The target was a bacterial acyl-CoA thioesterase.

Target sequence: MGFSREYFPAVEGDPPPLSTECERRVRFEEVDGLSMVWHGRYPSYLEDGRIRFGDVFGLTYHSFRENRTVAPVVQMHLDYKVPLRFDETMKIRTTLHWTDSAKLNFSYMIYNAKGAVAASGYTVQLLTEVDGTVLLVVPEWLQQFRNRWRTGEFVL

Starting antibody Fv, numbered sequentially along each chain: VH: QVQLVQSGSEVKKPGASVKVSCKASGYKATDSAISWVRQAPGQGLEWMGWIKYKTGKKKYGNNLQGRVTVTTDTSTATAYMEVRSLTSDDTAVYYCARLIYAGAGISLDVWGQGTLVTVSS VL: DVVMTQSPLSLPVTLGQPASISCRSSQSVVDEFGNSNLNWFQQRPGQSPRRLIYKASKRSSGVPDRFSGSGSGTTFTLKISRVEAEDVGIYYCMQGDKGYLTFGQGTKVEIK

Folding the sequences together gives this model.
């Protein structure tokens, strides 16, 4: 489990995971005195990945707001492998994994400018109502997205 | 119980067409896809194509794309495969199989009983 | 196109002894998540194919544990730890990467 890159093992019969990519340049304020990105900045890189994912698949802040659904992050894990440095452009691959639960299971691969894996990790988000009530059943608007995913609209 | 039940054997003359049916039961077929595979006597398995029930999305094997048509009837959970312009080389057992994902790849976990199609003059 | 090559094509075996079948792909069948999209099927005489192994090493439900799959990338092996009479038949590997399906030629397993 410790160094496994398979944070959410594929379950036979589940639809294939969905992935997007984005790029992010390391900013001056993100590095420490050794010109390396401080470990506490990586969550914002994961968020950039989720924002890009949402833009591609219609799971945006506006979509959540319109449908009165909130998705707080309740679990985060990061494995740091190779430092990111000032002014380097990273590539963030964000992958949504199927689960039958009312959750969003994302995994991430962050590549440095040389294409090496700089970091990897995952987040789990619960689905809640605006007032914080945890949803046990996926809301209809997200179920429509999941139905399209399950029937193969997004994959070959 | 997950089952795929195919139509009965057929005898055809060269130049004719054949349409084999595959009825799914015991699971929600409309969320899935069906693949077609044939096997000539004494020969190996040859993939012909697959089709998704809900979207109608399909792919064919390269060798057969011009003569093979796959379709579905979602209301009856039935998939069909038609081969046109038959020759004796098309004599084979034709199988349907449930297409299932394992990661990003595809597998065939449940197979129909097979339909023998004999093409003779 | 990905070509799947099995070896041997004919495999006489002795009851109670191990057996091994090899499958080689012309290209890697590993997907972007690290899964090897390699399957093994058994076709007993007169029957439809039955899936034994998926994802290179995962046994399908109801498959005896004497069957095991291994390998990665382009080279894969199906092993039967102790052959039984019911294991007679033809075994096929299949890759399912990128929406295309390709079978190996088959390996006929016979007793003695």
């Amino acid at each position: 489990m410790g160094f496994s890159r398979e944070y959410f093992p594929a379950v036979e019969g589940d639809p294939p995971p969905l992935s997007t990519e984005c790029e992010r340049r390391v900013r001056f304020e993100e590095v420490d005195g050794l010109s390396m990105v401080w470990h506490g900045r990586y969550p914002s890189y994961l968020e950039d990945g989720r924002i890009r994912f949402g833009d591609v698949f219609g799971l945006t802040y506006h979509s959540f707001r319109e449908n009165r659904t909130v998705a707080p992050v309740v679990q985060m894990h990061l494995d740091y492998k190779v430092p990111l440095r000032f002014d380097e452009t990273m590539k963030i691959r964000t992958t949504l994994h199927w689960t039958d639960s009312a959750k969003l299971n994302f995994s991430y691969m962050i590549y440095n400018a040389k294409g090496a894996v700089a970091a990897s990790g995952y987040t789990v988000q619960l689905l809640t109502e605006v007032d914080g009530t945890v949803l046990l059943v996926v809301p209809e608007w997200l179920q429509q997205f999941r139905n399209r995913w399950r029937t193969g609209e997004f994959v070959l | 119980q997950v089952q795929l039940v195919q139509s009965g054997s057929e005898v055809k003359k060269p130049g004719a067409s054949v349409k084999v049916s595959c009825k799914a039961s015991g699971y929600k077929a409309t969320d899935s896809a069906i693949s077609w595979v044939r096997q000539a006597p004494g020969q190996g398995l040859e993939w012909m194509g697959w089709i998704k029930y809900k979207t109608g999305k399909k792919k064919y094997g390269n060798n057969l794309q011009g003569r093979v048509t796959v379709t579905t009837d979602t209301s009856t959970a039935t998939a069909y495969m038609e081969v046109r312009s038959l020759t004796s080389d098309d004599t084979a057992v034709y199988y349907c199989a449930r297409l299932i994902y394992a990661g990003a790849g595809i597998s065939l976990d449940v197979w129909g009983q097979g339909t023998l199609v004999t093409v003779s003059s | 196109d990905v070509v799947m090559t099995q070896s041997p094509l004919s495999l006489p075996v002795t009851l109670g002894q191990p057996a091994s079948i090899s499958c080689r792909s012309s290209q890697s069948v590993v997907d972007e998540f690290g899964n090897s999209n390699l399957n093994w099927f058994q076709q007993r005489p007169g029957q439809s194919p039955r899936r034994l192994i998926y994802k290179a090493s995962k046994r399908s439900s109801g498959v005896p544990d004497r069957f095991s799959g291994s390998g990665s990338g382009t080279t894969f092996t199906l092993k039967i730890s102790r052959v039984e009479a019911e294991d007679v038949g033809i075994y096929y590997c299949m890759q399912g990467d990128k929406g295309y399906l390709t079978f190996g030629q088959g390996t006929k397993v016979e007793i003695k």

All structures and binding changes here were computed rather than measured, and reflect how each variant's predicted interface was rated.

## Design 1: light-chain 35

Light-chain Asn35Ala, in CDR-L1, left predicted binding about the same. The asparagine had only grazed target Glu6 and Ala10, and alanine made no lasting contact, so the amide probably contributed little. The starting design remained the running best.

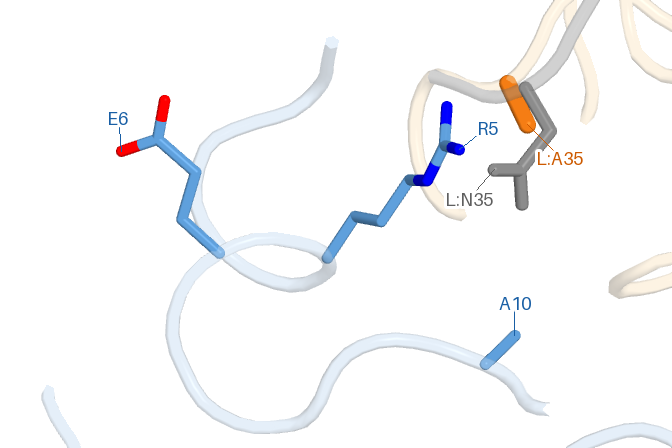
Light-chain Asn35Ala near target Arg5, Glu6 and Ala10, with the old side chain gray, the new one orange and target residues blue. Dashes in these pictures mark polar contacts in a single prediction; the text counts only contacts that most of the models share.

## Design 2: three aromatics and a glutamate

Heavy-chain Tyr101Asp with light-chain Glu32Tyr/Phe33Gly/Tyr54Asn gave a much poorer predicted binder. In CDR-H3, Tyr101 had rested on target Pro16 and hydrogen-bonded to the backbone of Gly13 and Leu156. Light-chain Phe33 had covered target Pro17 and Thr95, light-chain Tyr54 had lain against target Glu12, and light-chain Glu32 had brushed target Arg93. The variant could not be placed reliably. Losing three contacting rings was a plausible cause, though no mutation was isolated.

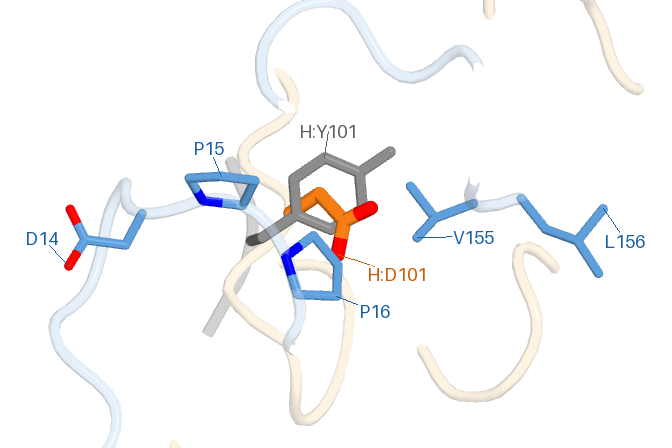
Heavy-chain Tyr101Asp, overlaid on the earlier pose, near target Pro16, Val155 and Leu156.

## Design 3: heavy-chain 106

A much poorer predicted binder resulted from heavy-chain Ile106Val, in CDR-H3. Isoleucine had made no stable contact with the target, yet removing one carbon left the binding geometry uncertain. The contacts did not explain this; the residue may have supported the loop's shape.

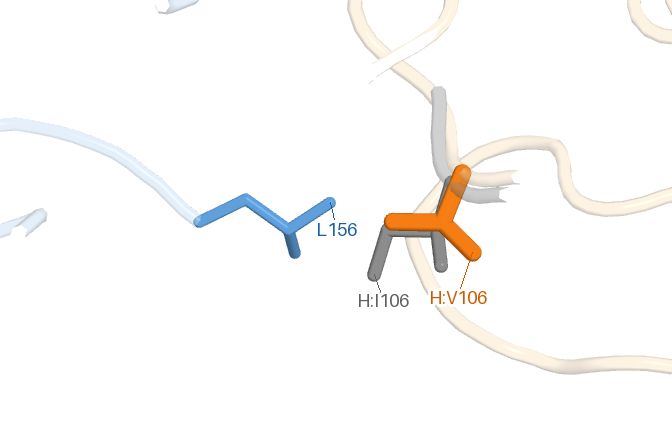
Heavy-chain Ile106Val with target Leu156.

## Design 4: heavy-chain 52

Heavy-chain Lys52Asn, in CDR-H2, made the antibody a far poorer predicted binder. Lysine had donated hydrogen bonds to the backbone of target Gly152 and Val155, in the C-terminal tail. The variant had no dependable placement, perhaps because asparagine was too short and polar to engage that stretch.

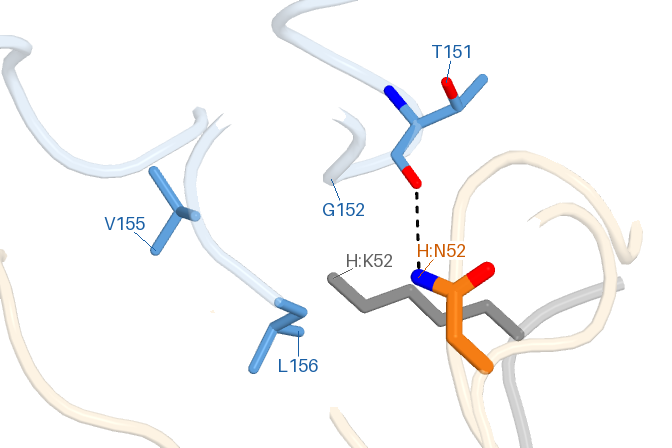
Heavy-chain Lys52Asn near target Gly152 and Val155.

## Design 5: heavy-chain 59

With heavy-chain Lys59Arg, also in CDR-H2, predicted binding fell sharply. Lysine had only skimmed target Leu156, and the arginine variant settled into no clear arrangement. Because the charge was preserved, the bulkier guanidinium may have been responsible, but so slight a contact offered little evidence.

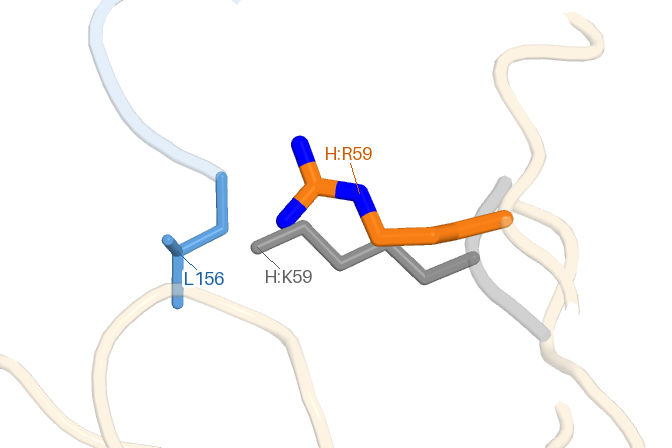
Heavy-chain Lys59Arg beside target Leu156.

## Design 6: two heavy-chain loops and the light-chain framework

Heavy-chain Lys57Arg/Tyr101Phe/Gly103Asp plus light-chain Tyr54Asn produced a much poorer predicted binder, with no trustworthy pose. In CDR-H2, Lys57 had hydrogen-bonded to the backbone of target Val155 and leaned on Leu156. Heavy-chain Gly103 had sat close to target Ala10, Pro16 and Pro17, a nonpolar patch likely to disfavor aspartate. The contacting tyrosines changed too, so the cause remained unresolved.

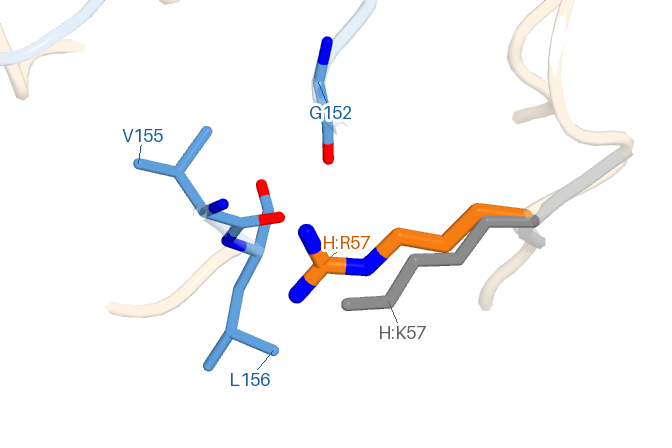
Heavy-chain Lys57Arg, overlaid on the earlier pose, near target Gly152, Val155 and Leu156.

## Design 7: heavy-chain 59 and light-chain 33

Pairing heavy-chain Lys59Tyr with light-chain Phe33Leu yielded a far poorer predicted binder. Its new contacts could not be assigned with confidence. Leucine lacked the flat ring that had covered target Pro17 and Thr95, while tyrosine removed a positive charge near the target's terminal Leu156. Either could have mattered.

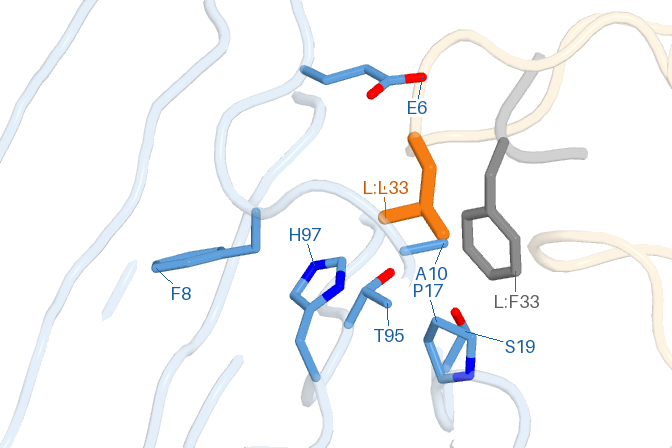
Light-chain Phe33Leu near target Pro17, Thr95 and His97.

## Design 8: light-chain 54

Light-chain Tyr54Asp, a framework mutation, gave a much poorer predicted binder. The ring had pressed against target Glu12, and the variant's position on the target was uncertain. Aspartate probably both gave up that packing and brought a negative charge toward the glutamate.

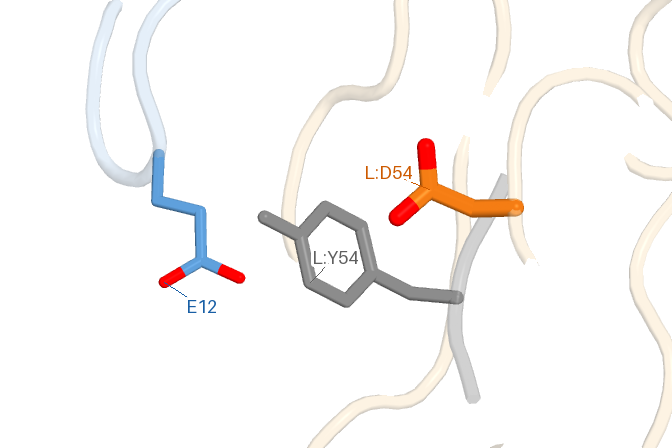
Light-chain Tyr54Asp beside target Glu12.

## Design 9: heavy-chain 101 and light-chain 98

Heavy-chain Tyr101Phe with light-chain Lys98Gln gave a better predicted binder, and both mutations entered the running best. Phenylalanine lost the hydrogen bond to target Leu156 but kept the main-chain bond to Gly13, and it nestled among Pro15, Pro16, Gly152, Val155 and Leu156. These largely nonpolar surroundings may have suited a ring without a hydroxyl. Light-chain 98, in CDR-L3, had no steady contact before or after, although an indirect contribution was possible.

Elsewhere, heavy-chain Lys57 gained a hydrogen bond to the backbone of target Leu156, and light-chain Val30 and Glu32 engaged target Phe3 and Ser4, respectively. Heavy-chain Lys54 lost its packing against target Thr151, as did light-chain Phe33 against target Thr95.

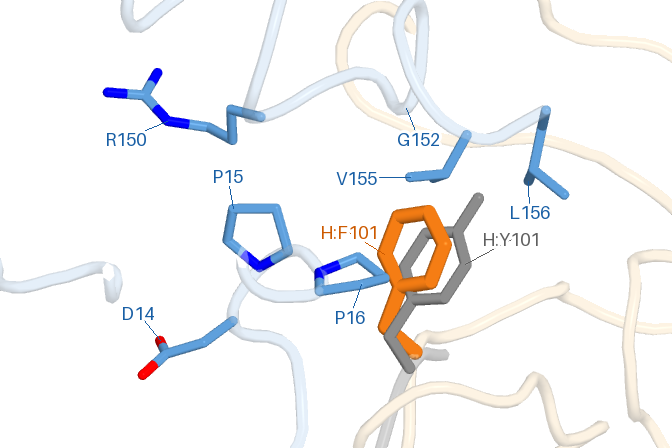
Heavy-chain Tyr101Phe among target Pro15, Pro16, Gly152, Val155 and Leu156.

## Design 10: heavy-chain 54

Against the new running best, heavy-chain Lys54Thr was a much poorer predicted binder. This CDR-H2 lysine had only brushed target Asn147, and threonine held no contact. Heavy-chain Lys52 gained packing against target Leu156, but light-chain Glu32 and Phe33 both let go of target Ser4. Such distant losses suggested a shift of the whole antibody.

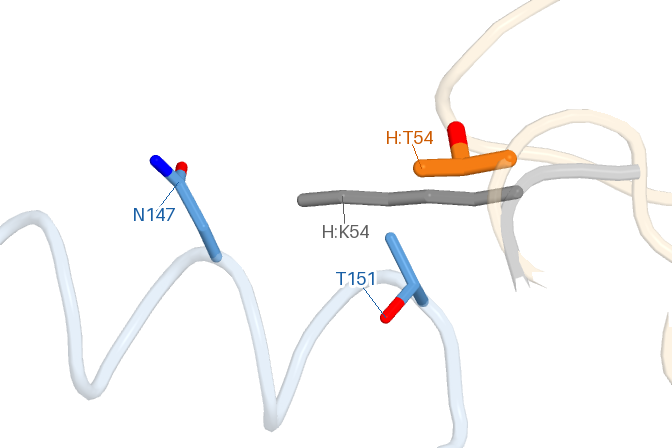
Heavy-chain Lys54Thr near target Asn147 and Thr151.

## Design 11: light-chain 32

Predicted binding dropped steeply with light-chain Glu32Gln, in CDR-L1. Glutamate had formed a salt bridge with target Arg93 and hydrogen bonds with Ser4, whereas the variant found no reliable pose. Glutamine kept the size and could still form hydrogen bonds, which pointed to the negative charge as the important feature.

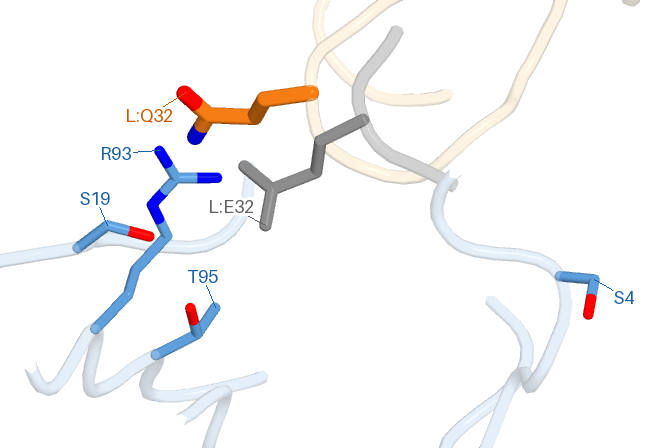
Light-chain Glu32Gln near target Ser4 and Arg93.

## Design 12: light-chain 37

Light-chain Asn37His, in CDR-L1, made a better predicted binder and joined the running best. Neither side chain touched the target consistently. Heavy-chain Lys54 returned to target Thr151, while heavy-chain Phe101 lost packing against target Pro15, Gly152 and Val155. These mixed changes did not account for the gain, which may have come through loop positioning.

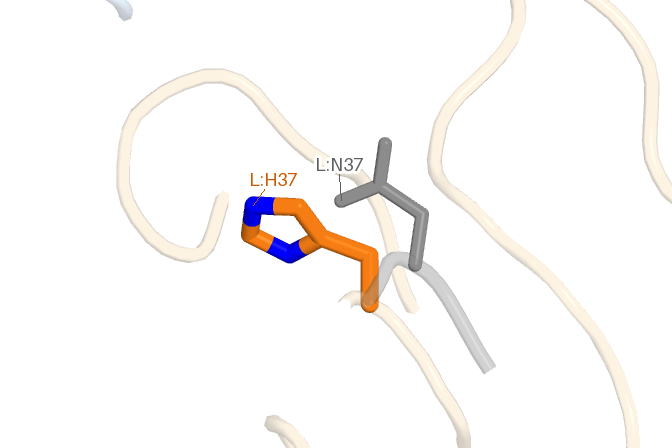
Light-chain Asn37His, with no target residue close enough to be drawn.

## Design 13: heavy-chain 101 and 102

Heavy-chain Phe101Leu/Ala102Leu was a far poorer predicted binder, and its placement was unresolved. Phe101 had lain on target Pro16 and bonded to Gly13 through the main chain, while heavy-chain Ala102 had just reached target Glu12. Leucine could have made the same main-chain bond, so loss of the ring or crowding at 102 seemed likelier causes.

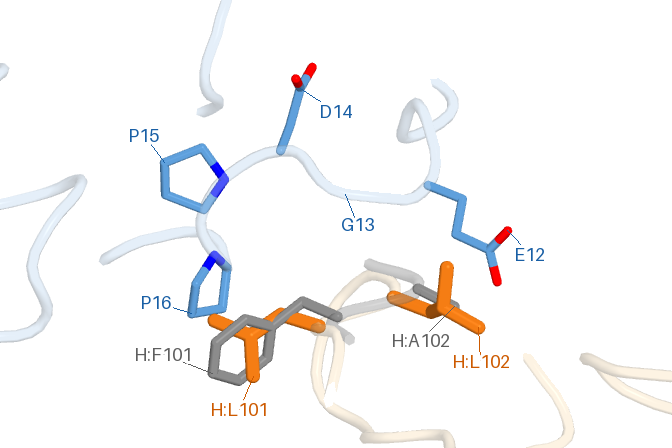
Heavy-chain Phe101Leu/Ala102Leu, overlaid on the earlier pose, along target Glu12 to Pro16.

## Design 14: the heavy-chain CDRs and light-chain 35

Combining heavy-chain Ala33Gly/Lys52Leu/Ser107Tyr with light-chain Asn35Ala produced a better predicted binder, and all four mutations passed into the running best. By this stage heavy-chain Lys52 had only grazed target Gly152. Leucine instead packed against target Val155, a plausible hydrophobic gain. Heavy-chain 33 and 107 made no steady contact in either form, and light-chain Ala35 gave up a hydrogen bond that asparagine had acquired with target Glu6.

Heavy-chain Thr55 now met target Gly152, and heavy-chain Lys57 and Phe101 closed around target Val155, although heavy-chain Ile100 drew away from target Gly13. A snugger fit on the tail may have explained the result, but no single mutation could be credited.

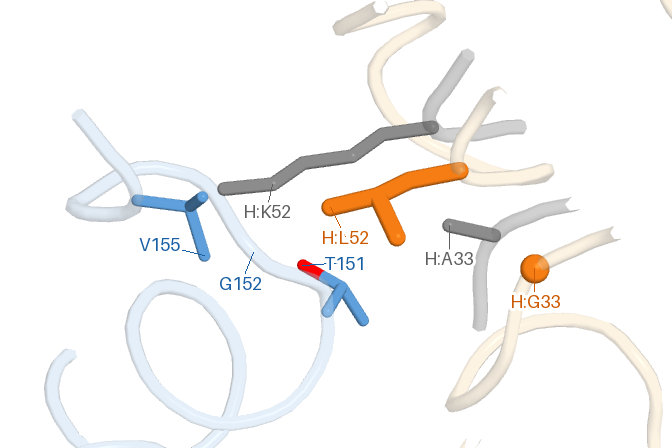
Heavy-chain Ala33Gly/Lys52Leu with target Thr151, Gly152 and Val155.

## Design 15: heavy-chain 100 and light-chain 54

Heavy-chain Ile100Arg with light-chain Tyr54Lys was a poorer predicted binder. Both original residues had flanked target Glu12. Arginine hydrogen-bonded to its backbone and lay against it and Gly13, while lysine formed a salt bridge with it. Heavy-chain Ala102 also gained contact there, but heavy-chain Gly103 lost its main-chain bond to target Asp14. Light-chain Arg51 already paired with target Glu12, so extra positive charge may not have repaid the cost of burying it.

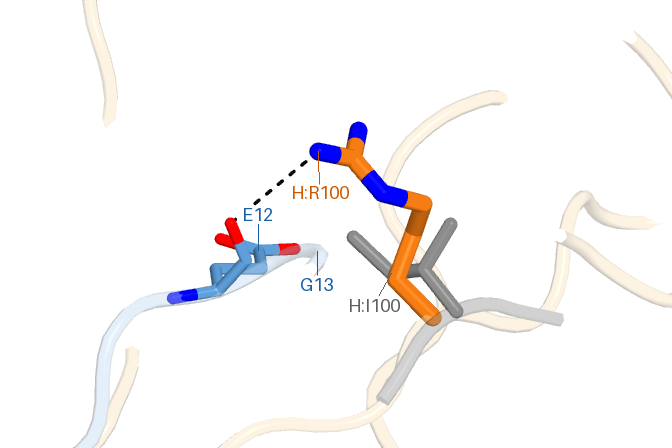
Heavy-chain Ile100Arg beside target Glu12 and Gly13.

## Design 16: heavy-chain 52 and 100

A much poorer predicted binder came from heavy-chain Leu52His/Ile100Phe. Histidine abandoned target Val155 and only skimmed Thr151 and Gly152, while phenylalanine kept the packing against Glu12. Heavy-chain Asp31 lost its salt bridge and packing with target Arg150, and heavy-chain Lys57 traded a backbone hydrogen bond at target Glu153 for contact with Leu156. The more polar histidine may have loosened the hold on the tail, though added bulk at 100 could also have contributed.

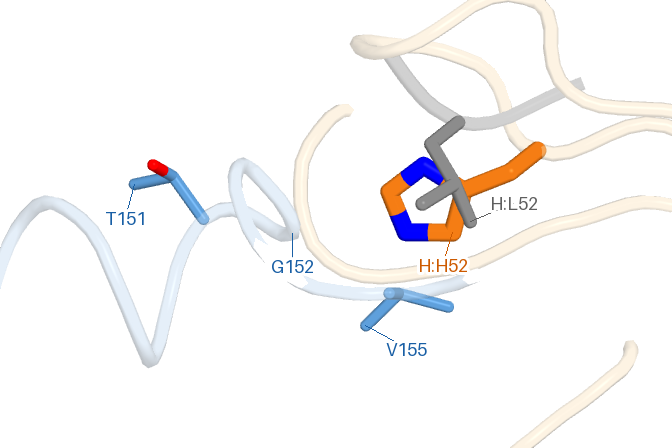
Heavy-chain Leu52His near target Thr151, Gly152 and Val155.

## What the predictions favored

Design 14 was the overall best, and a far better predicted binder than the start. It carried heavy-chain Ala33Gly/Lys52Leu/Tyr101Phe/Ser107Tyr and light-chain Asn35Ala/Asn37His/Lys98Gln, and its interface was modelled with confidence.

Final sequence: VH: QVQLVQSGSEVKKPGASVKVSCKASGYKATDSGISWVRQAPGQGLEWMGWILYKTGKKKYGNNLQGRVTVTTDTSTATAYMEVRSLTSDDTAVYYCARLIFAGAGIYLDVWGQGTLVTVSS VL: DVVMTQSPLSLPVTLGQPASISCRSSQSVVDEFGASHLNWFQQRPGQSPRRLIYKASKRSSGVPDRFSGSGSGTTFTLKISRVEAEDVGIYYCMQGDQGYLTFGQGTKVEIK

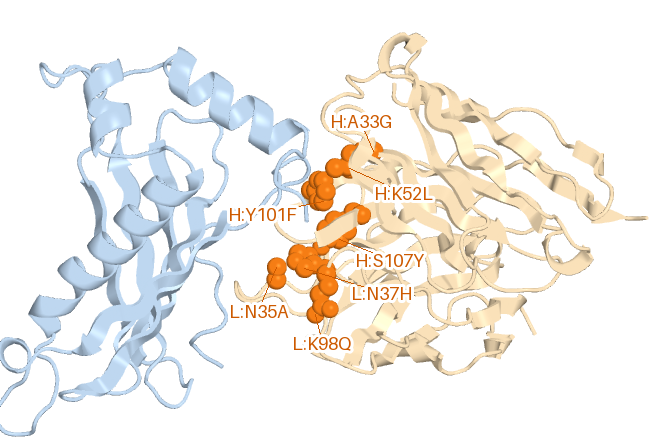
The final complex, with the target pale blue, the binder pale orange and side chains that differ from the start as orange spheres.

Along the target's N-terminal loop, the predictions favored an aromatic ring at heavy-chain 101, with phenylalanine bridging target Pro16 and Val155. Heavy-chain Phe101 and Gly103 also supplied main-chain bonds to target Gly13 and Asp14. Target Glu12 was best served by a salt bridge from light-chain Arg51 and uncharged packing from heavy-chain Ile100 and light-chain Tyr54. Nearby, light-chain Lys55 paired with target Glu6.

At the target's C-terminal end, the favored arrangement set hydrophobic heavy-chain Leu52 against target Val155 and acidic heavy-chain Asp31 against target Arg150. Lysines were preferred at heavy-chain 54, on target Thr151, and at heavy-chain 57 and 59, which bonded to the tail's backbone. On the target's strand, Arg93 called for a negative charge at light-chain 32, while an aromatic ring at light-chain 33 covered target Thr95, His97 and neighboring Pro17.

The predictions argued against aspartate at light-chain 54, glutamine at light-chain 32, asparagine at heavy-chain 52 and threonine at heavy-chain 54. Combined mutations also cautioned against stripping the interface's aromatic rings or crowding target Glu12 with positive charge. Even conservative swaps at heavy-chain Lys59 and Ile106 were strongly disfavored, so having little contact with the target did not make a position safe to change.